# Editing a minibinder against a DsrE/DsrF family protein

The starting design is an 84-residue helical minibinder that rests its third and fourth helices on the target, an intracellular sulfur oxidation DsrE/DsrF family protein from Gammaproteobacteria.

Target: MAITQLLIHAPTVDALKRAQNNARNLLKLEPDAQIEIVINGPATALAVTLSDEDILSRLVICRNSLQAQTLSAQDQVKQVDAAVQYLAHQQAKGWSYIRA

Starting design: SLEEFLEELEEEFEGFSEEEREELLRFIREFYERNRERIREAREEVEEVFRAQLRLAKGRSVEEVQASMENSAEVIIEEAEAQQ

Predicted structure:
């Protein structure tokens, strides 16, 4: 019984909107799924405005993107040095990947 | 249109003084004018980001909000240009 481990990559504003819905829809079907929404690029500017705690708990934001856009993330939101590195590391651990 | 977008932003200026509001509106107008040709393919994303950044006003100066809007919009515009 393998639990789904999914990376939803959201590099654009529209991708982040879809990623939130993708996560919600998967959780309805698989309540135990482990989902991370990995944010870089233009999506970062939307991500820092989100307030839904279930979504916030799943966000992983690229620190390079925050710096480039002069943004600060919410305190509880996970940050990584670079989204590309994080995505590669998580896939090496067996996480599945989609681009939203 | 730009005018329609600016009208939609009225709710997002709660928490700003009248001077701050005028300064931010002036920035948005000037940014659109400087980037008229460049922004066309990315307009909806830029507008959504501007709306989101104005909504996120907690403890941020007008200068910080302007920097965030400008830097985020430039990233969006550059991404759209790279797909040309």
């Amino acid at each position: 019984m393998a639990i789904t481990q999914l990376l939803i990559h959201a590099p654009t504003v529209d991708a982040l909107k879809r990623a939130q819905n993708n996560a919600r829809n998967l959780l309805k079907l698989e309540p135990d799924a482990q989902i991370e929404i990995v944010i870089n690029g233009p999506a970062t500017a939307l991500a820092v405005t989100l307030s839904d705690e279930d979504i916030l708990s799943r966000l992983v934001i690229c620190r390079n993107s925050l710096q480039a856009q002069t943004l600060s993330a919410q305190d509880q939101v996970k940050q990584v040095d670079a989204a590309v590195q994080y995505l590669a590391h998580q896939q090496a651990k067996g996480w599945s990947y989609i681009r939203a | 249109s730009l005018e329609e977008f600016l009208e939609e932003l009225e709710e997002e200026f709660e928490g700003f003084s009248e001077e701050e509001r005028e300064e931010l509106l002036r920035f948005i107008r000037e940014f659109y004018e400087r980037n008229r040709e460049r922004i066309r393919e990315a307009r909806e994303e830029v507008e959504e980001v501007f709306r989101a950044q104005l909504r996120l006003a907690k403890g941020r100066s007008v200068e910080e909000v302007q920097a965030s809007m400008e830097n985020s919009a430039e990233v969006i515009i550059e991404e759209a240009e790279a797909q040309q």

On binder helix 3, V49, A52 and L56 lie against target A45, V48 and T49. On helix 4, V75 and I76 meet target P42, while S68, N71 and S72 form hydrogen bonds with target Q69 or T70.

All structures and binding effects here are computed, not measured. Each design is made from the baseline, the best design so far. Residues belong to the binder unless marked as the target's.

## L56M

What does methionine do in place of this helix 3 leucine?

Prediction: L56M scores about level with the baseline and is not kept. Both side chains touch target V48 and T49, suggesting that either hydrophobic shape fits.

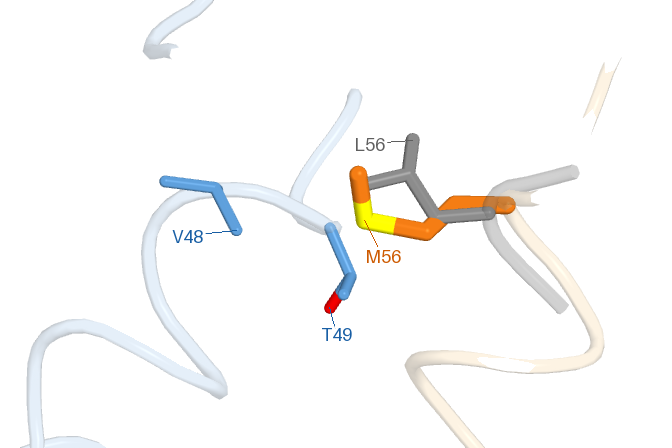
L56M beside target V48 and T49, with the old side chain gray, the new one orange and target residues blue. Each close-up shows one of several predicted models, with close polar atoms joined by dashes; the text counts only contacts that most of the models share.

## N71Y and E79F

How do two aromatic rings on helix 4 fare?

Prediction: The calculation disfavors the pair. N71 hydrogen-bonds to target T70, while E79 only grazes target P42. Losing that bond may matter, but the design has no reliable pose and neither edit is isolated.

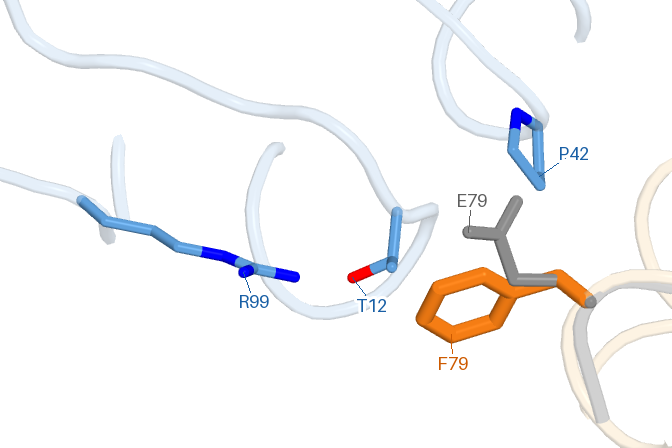
E79F overlaid on the baseline pose, near target T12, P42 and R99.

## L56K

What follows from a positive charge at position 56?

Prediction: L56K is a predicted loss. Its placement is uncertain, but a charge probably suits the methyl groups of target V48 and T49 less well than leucine or methionine does.

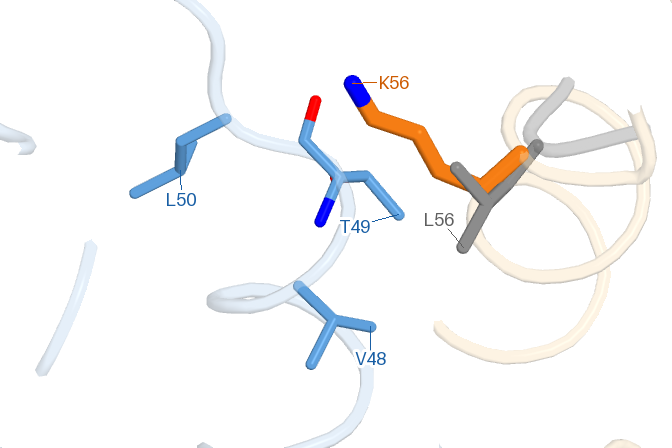
L56K overlaid on the baseline pose, near target V48, T49 and L50.

## L56N and E79A

How does asparagine at 56 combine with alanine at 79?

Prediction: The modelled interface improves, and both edits enter the baseline. The binder shifts, with N56 hydrogen-bonding to target loop residue S72 instead of lying against target V48 and T49. A79 meets target V13, Q53 reaches target L71, and V49 moves from target A45 to T49. A small neutral amide plausibly suits the loop backbone, though either edit could drive the gain.

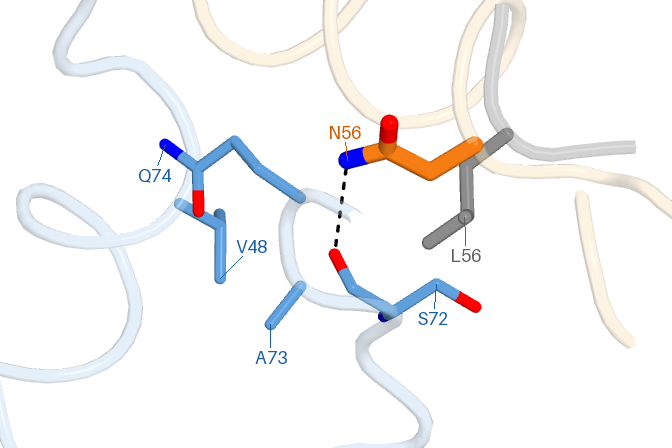
L56N near target V48, S72, A73 and Q74, with the old binder overlaid on the new pose.

## I76L

Does the branching of this helix 4 side chain matter?

Prediction: I76L scores above the baseline and is kept. In the shifted pose, isoleucine touches target V13, whereas leucine reaches target A45 and L46. Branching farther from the backbone may fit this hydrophobic patch better.

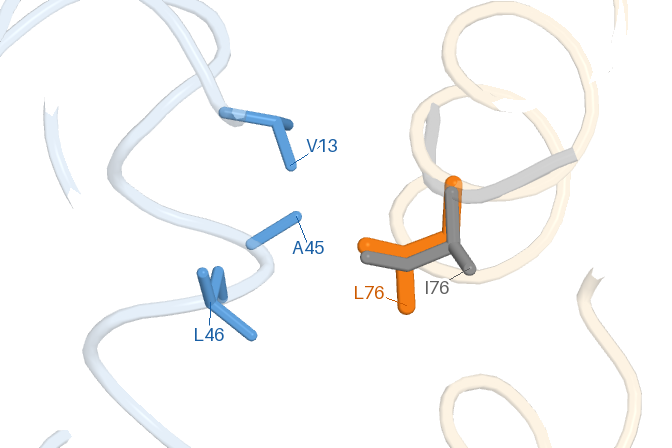
I76L with target V13, A45 and L46.

## V49R and V75L

What happens when two interface valines grow?

Prediction: The edits are expected to reduce affinity sharply. V49 sits against target T49, and V75 against target P42 and A45. Crowding or a buried charge could be responsible, but no dependable pose emerges and the two effects cannot be separated.

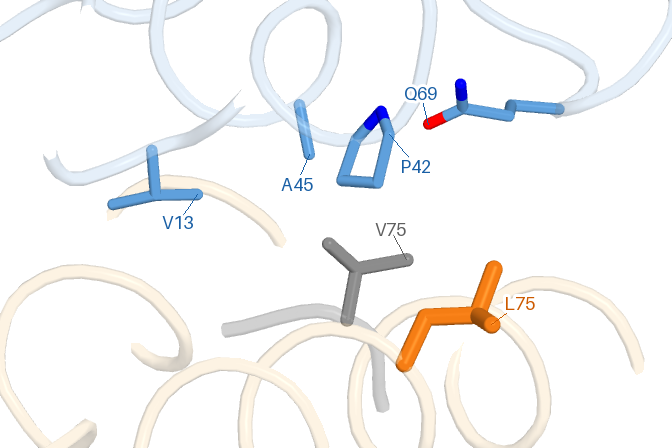
V75L with target V13, P42, A45 and Q69.

## S68H

How does histidine compare with serine on helix 4?

Prediction: S68H scores far below the baseline. Serine nestles against target T70 and L71, where a ring may lack room. The edited binder cannot be placed confidently, so this remains an inference.

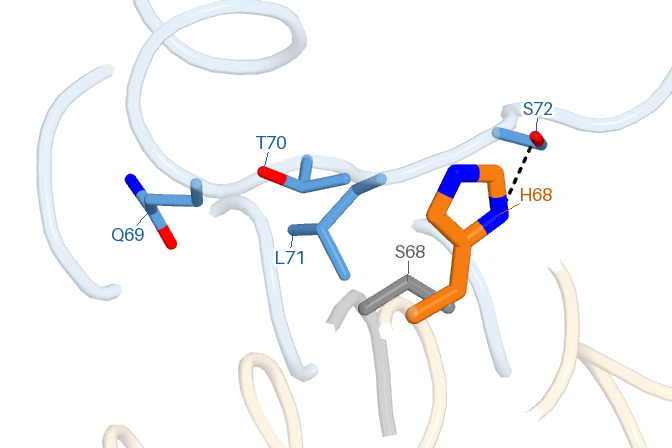
S68H beside target Q69, T70, L71 and S72.

## R60E

What does reversing a charge in the loop between helices 3 and 4 do?

Prediction: The modelled interface deteriorates. Arginine lies along target T70 and hydrogen-bonds to its backbone and to target S72. Glutamate keeps only the latter bond, probably because it is shorter and cannot donate a hydrogen bond. A new salt bridge from K58 to target D75 does not compensate.

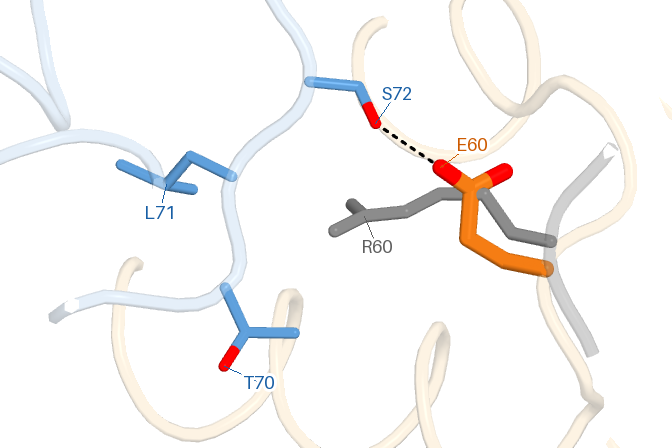
R60E with target T70, L71 and S72.

## L76Y

How does tyrosine fare at position 76?

Prediction: L76Y brings a large predicted loss. Leucine covers target A45 and L46, and tyrosine yields no trustworthy pose. Its hydroxyl may be too polar, or reach too far, for that patch.

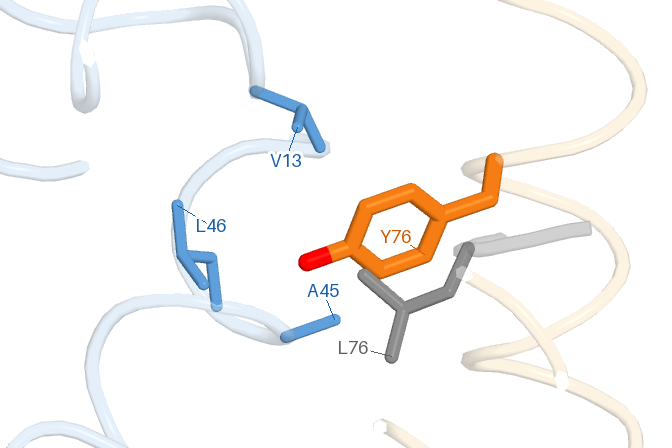
L76Y beside target V13, A45 and L46.

## L76F

What about phenylalanine at the same position?

Prediction: L76F is favored by the calculation and joins the baseline. The ring spans target V13 as well as A45 and L46. Elsewhere, A52 regains target T49, while A79 leaves target V13. The contrast with tyrosine points to the hydroxyl as that residue's liability.

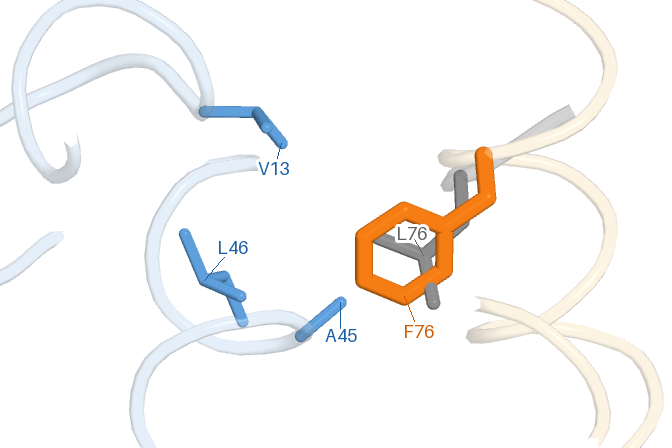
L76F with target V13, A45 and L46.

## Q53F and E64F

What happens when phenylalanines replace two polar residues facing the target loop?

Prediction: The calculation strongly disfavors this design. Q53 hydrogen-bonds to the backbone of target S72, and E64 leans on target T70. Phenylalanine cannot supply that bond, but with two edits and an uncertain pose, the cause stays open.

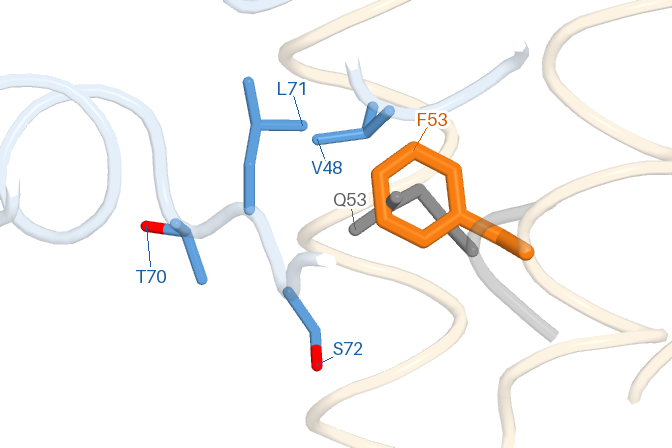
Q53F near target V48, T70, L71 and S72.

## S72G

What does removing the binder's S72 side chain from helix 4 do?

Prediction: S72G is expected to enhance affinity and is carried forward. Serine and glycine alike only skim target A45 and L71, so their contacts do not explain the gain. R60 adds contact with target S72, perhaps reflecting a closer fit.

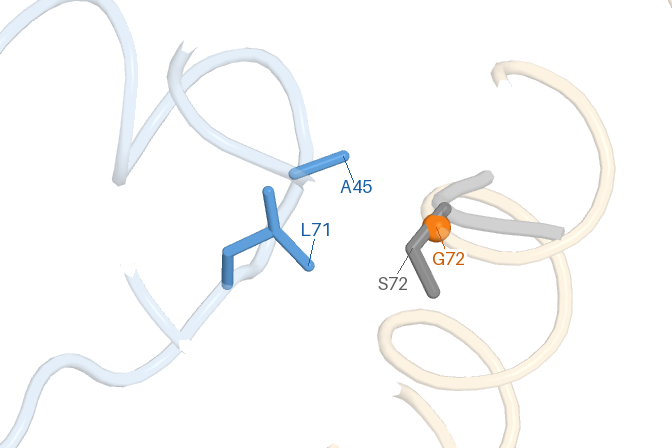
Binder S72G near target A45 and L71.

## N71L

How does leucine compare with the similarly sized asparagine on helix 4?

Prediction: With N71L, the modelled interface deteriorates markedly. Leucine still touches target Q69 but loses the hydrogen bond to its backbone. The amide's bonding therefore seems to matter more than its bulk.

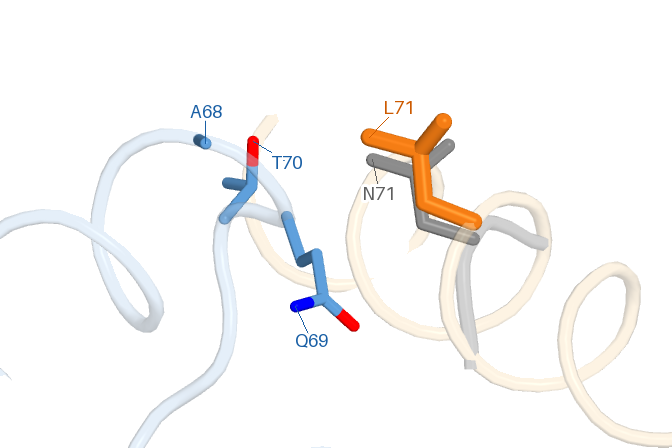
N71L beside target A68, Q69 and T70.

## E45L

What follows from a hydrophobic residue at position 45 of helix 3?

Prediction: E45L makes essentially no computed difference, and the baseline stands. Glutamate has no persistent partner in this pose, and leucine merely brushes target K17 and L46, consistent with a peripheral position.

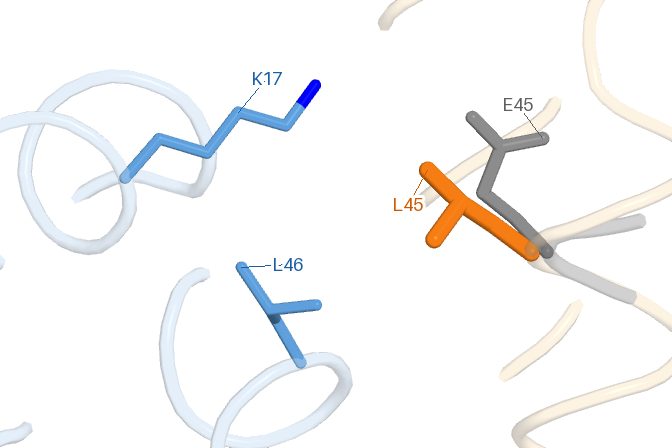
E45L near target K17 and L46.

## R60E with F76 and G72 present

How does the charge reversal fare on this baseline?

Prediction: R60E again scores below the baseline. Glutamate holds its bond to target S72 but gives up target T70, supporting the idea that arginine is valuable for bridging both.

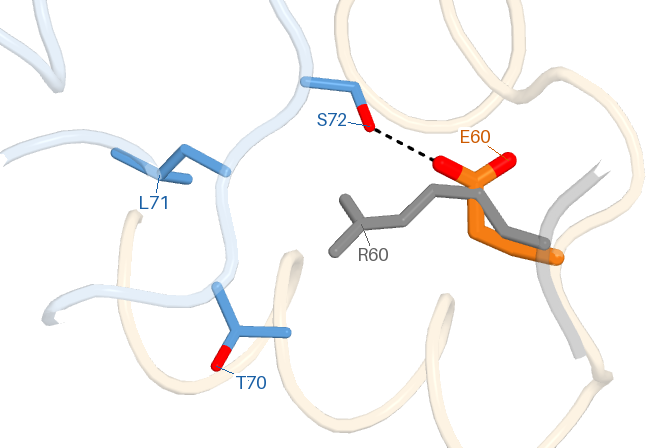
R60E beside target T70, L71 and S72.

## F76W

What does a larger ring do at position 76?

Prediction: A large predicted loss follows from F76W. Tryptophan retains target V13 and L46 but loses target A45, suggesting that the double ring is too bulky to settle into the patch.

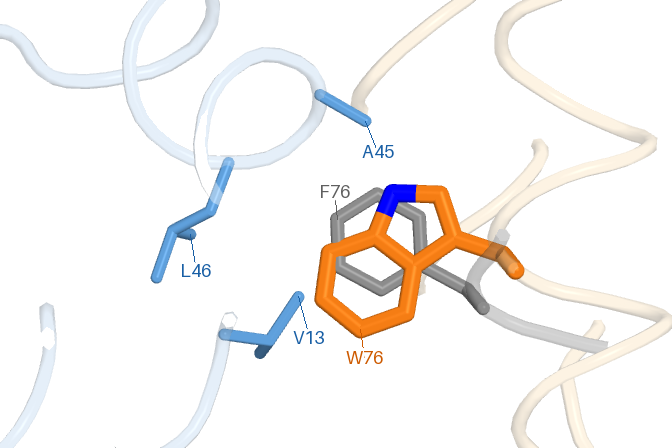
F76W with target V13, A45 and L46.

## Q53T

How does a shorter polar side chain fare at this helix 3 position?

Prediction: Q53T is expected to reduce affinity greatly. Glutamine contacts target L71 and bonds to the backbone of target S72, whereas threonine makes no lasting contact. S68 also loses target L71. Polarity apparently needs enough length to reach the loop.

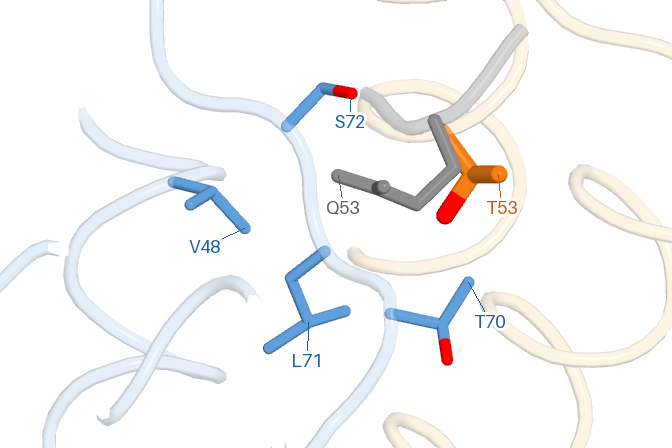
Q53T near target V48, T70, L71 and S72.

## F76L

What happens when leucine returns, now alongside G72?

Prediction: F76L scores about the same as the baseline, so F76 stays. Leucine now reaches target V13, A45 and L46, just as phenylalanine does, which may be why the ring's earlier advantage disappears.

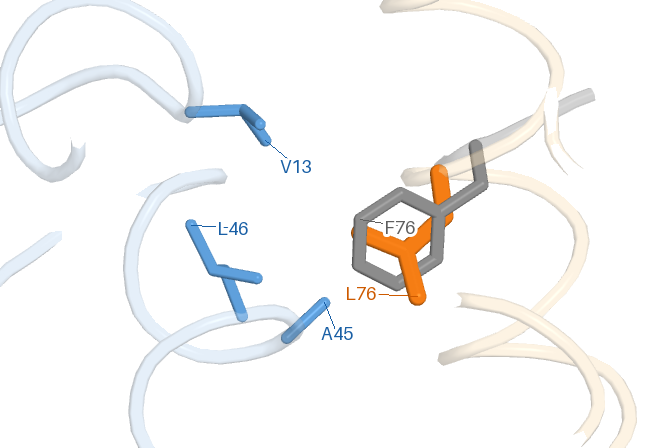
F76L with target V13, A45 and L46.

## The resulting design

The best design carries L56N, S72G, I76F and E79A. It scores far above the start, and its interface is predicted with confidence.

Final design: SLEEFLEELEEEFEGFSEEEREELLRFIREFYERNRERIREAREEVEEVFRAQLRNAKGRSVEEVQASMENGAEVFIEAAEAQQ

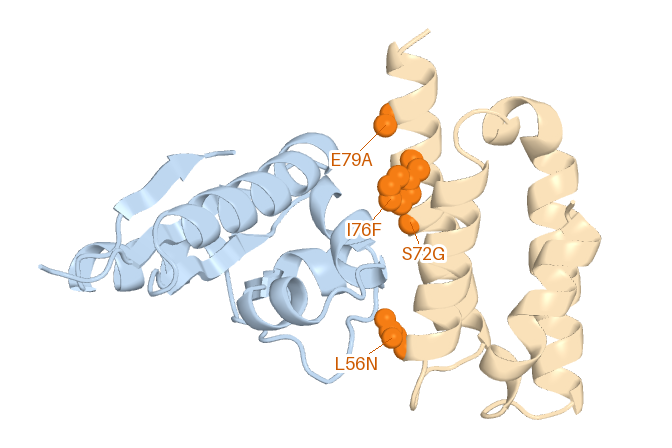
The final complex, with the target pale blue, the binder pale orange and side chains that differ from the start as orange spheres.

## What this target wants from a binder

Along target Q69 to S72, the predictions favor side chains that hydrogen-bond to backbone: glutamine at binder position 53, arginine at 60 and asparagine at 71. N56 joins this network, although its gain appears only together with E79A. Shortening Q53, reversing the charge of R60 and making N71 hydrophobic are each disfavored.

Against target V13, A45 and L46, the predictions favor phenylalanine or leucine at binder position 76, roughly equally once G72 is present. Tyrosine and tryptophan bring large predicted losses.

Around these anchors, the calculation prefers compact residues: glycine at 72, serine over histidine at 68 and, on the evidence of a paired edit, valines at 49 and 75. It also disfavors lysine at 56 and gives no reward for added hydrophobicity at peripheral position 45.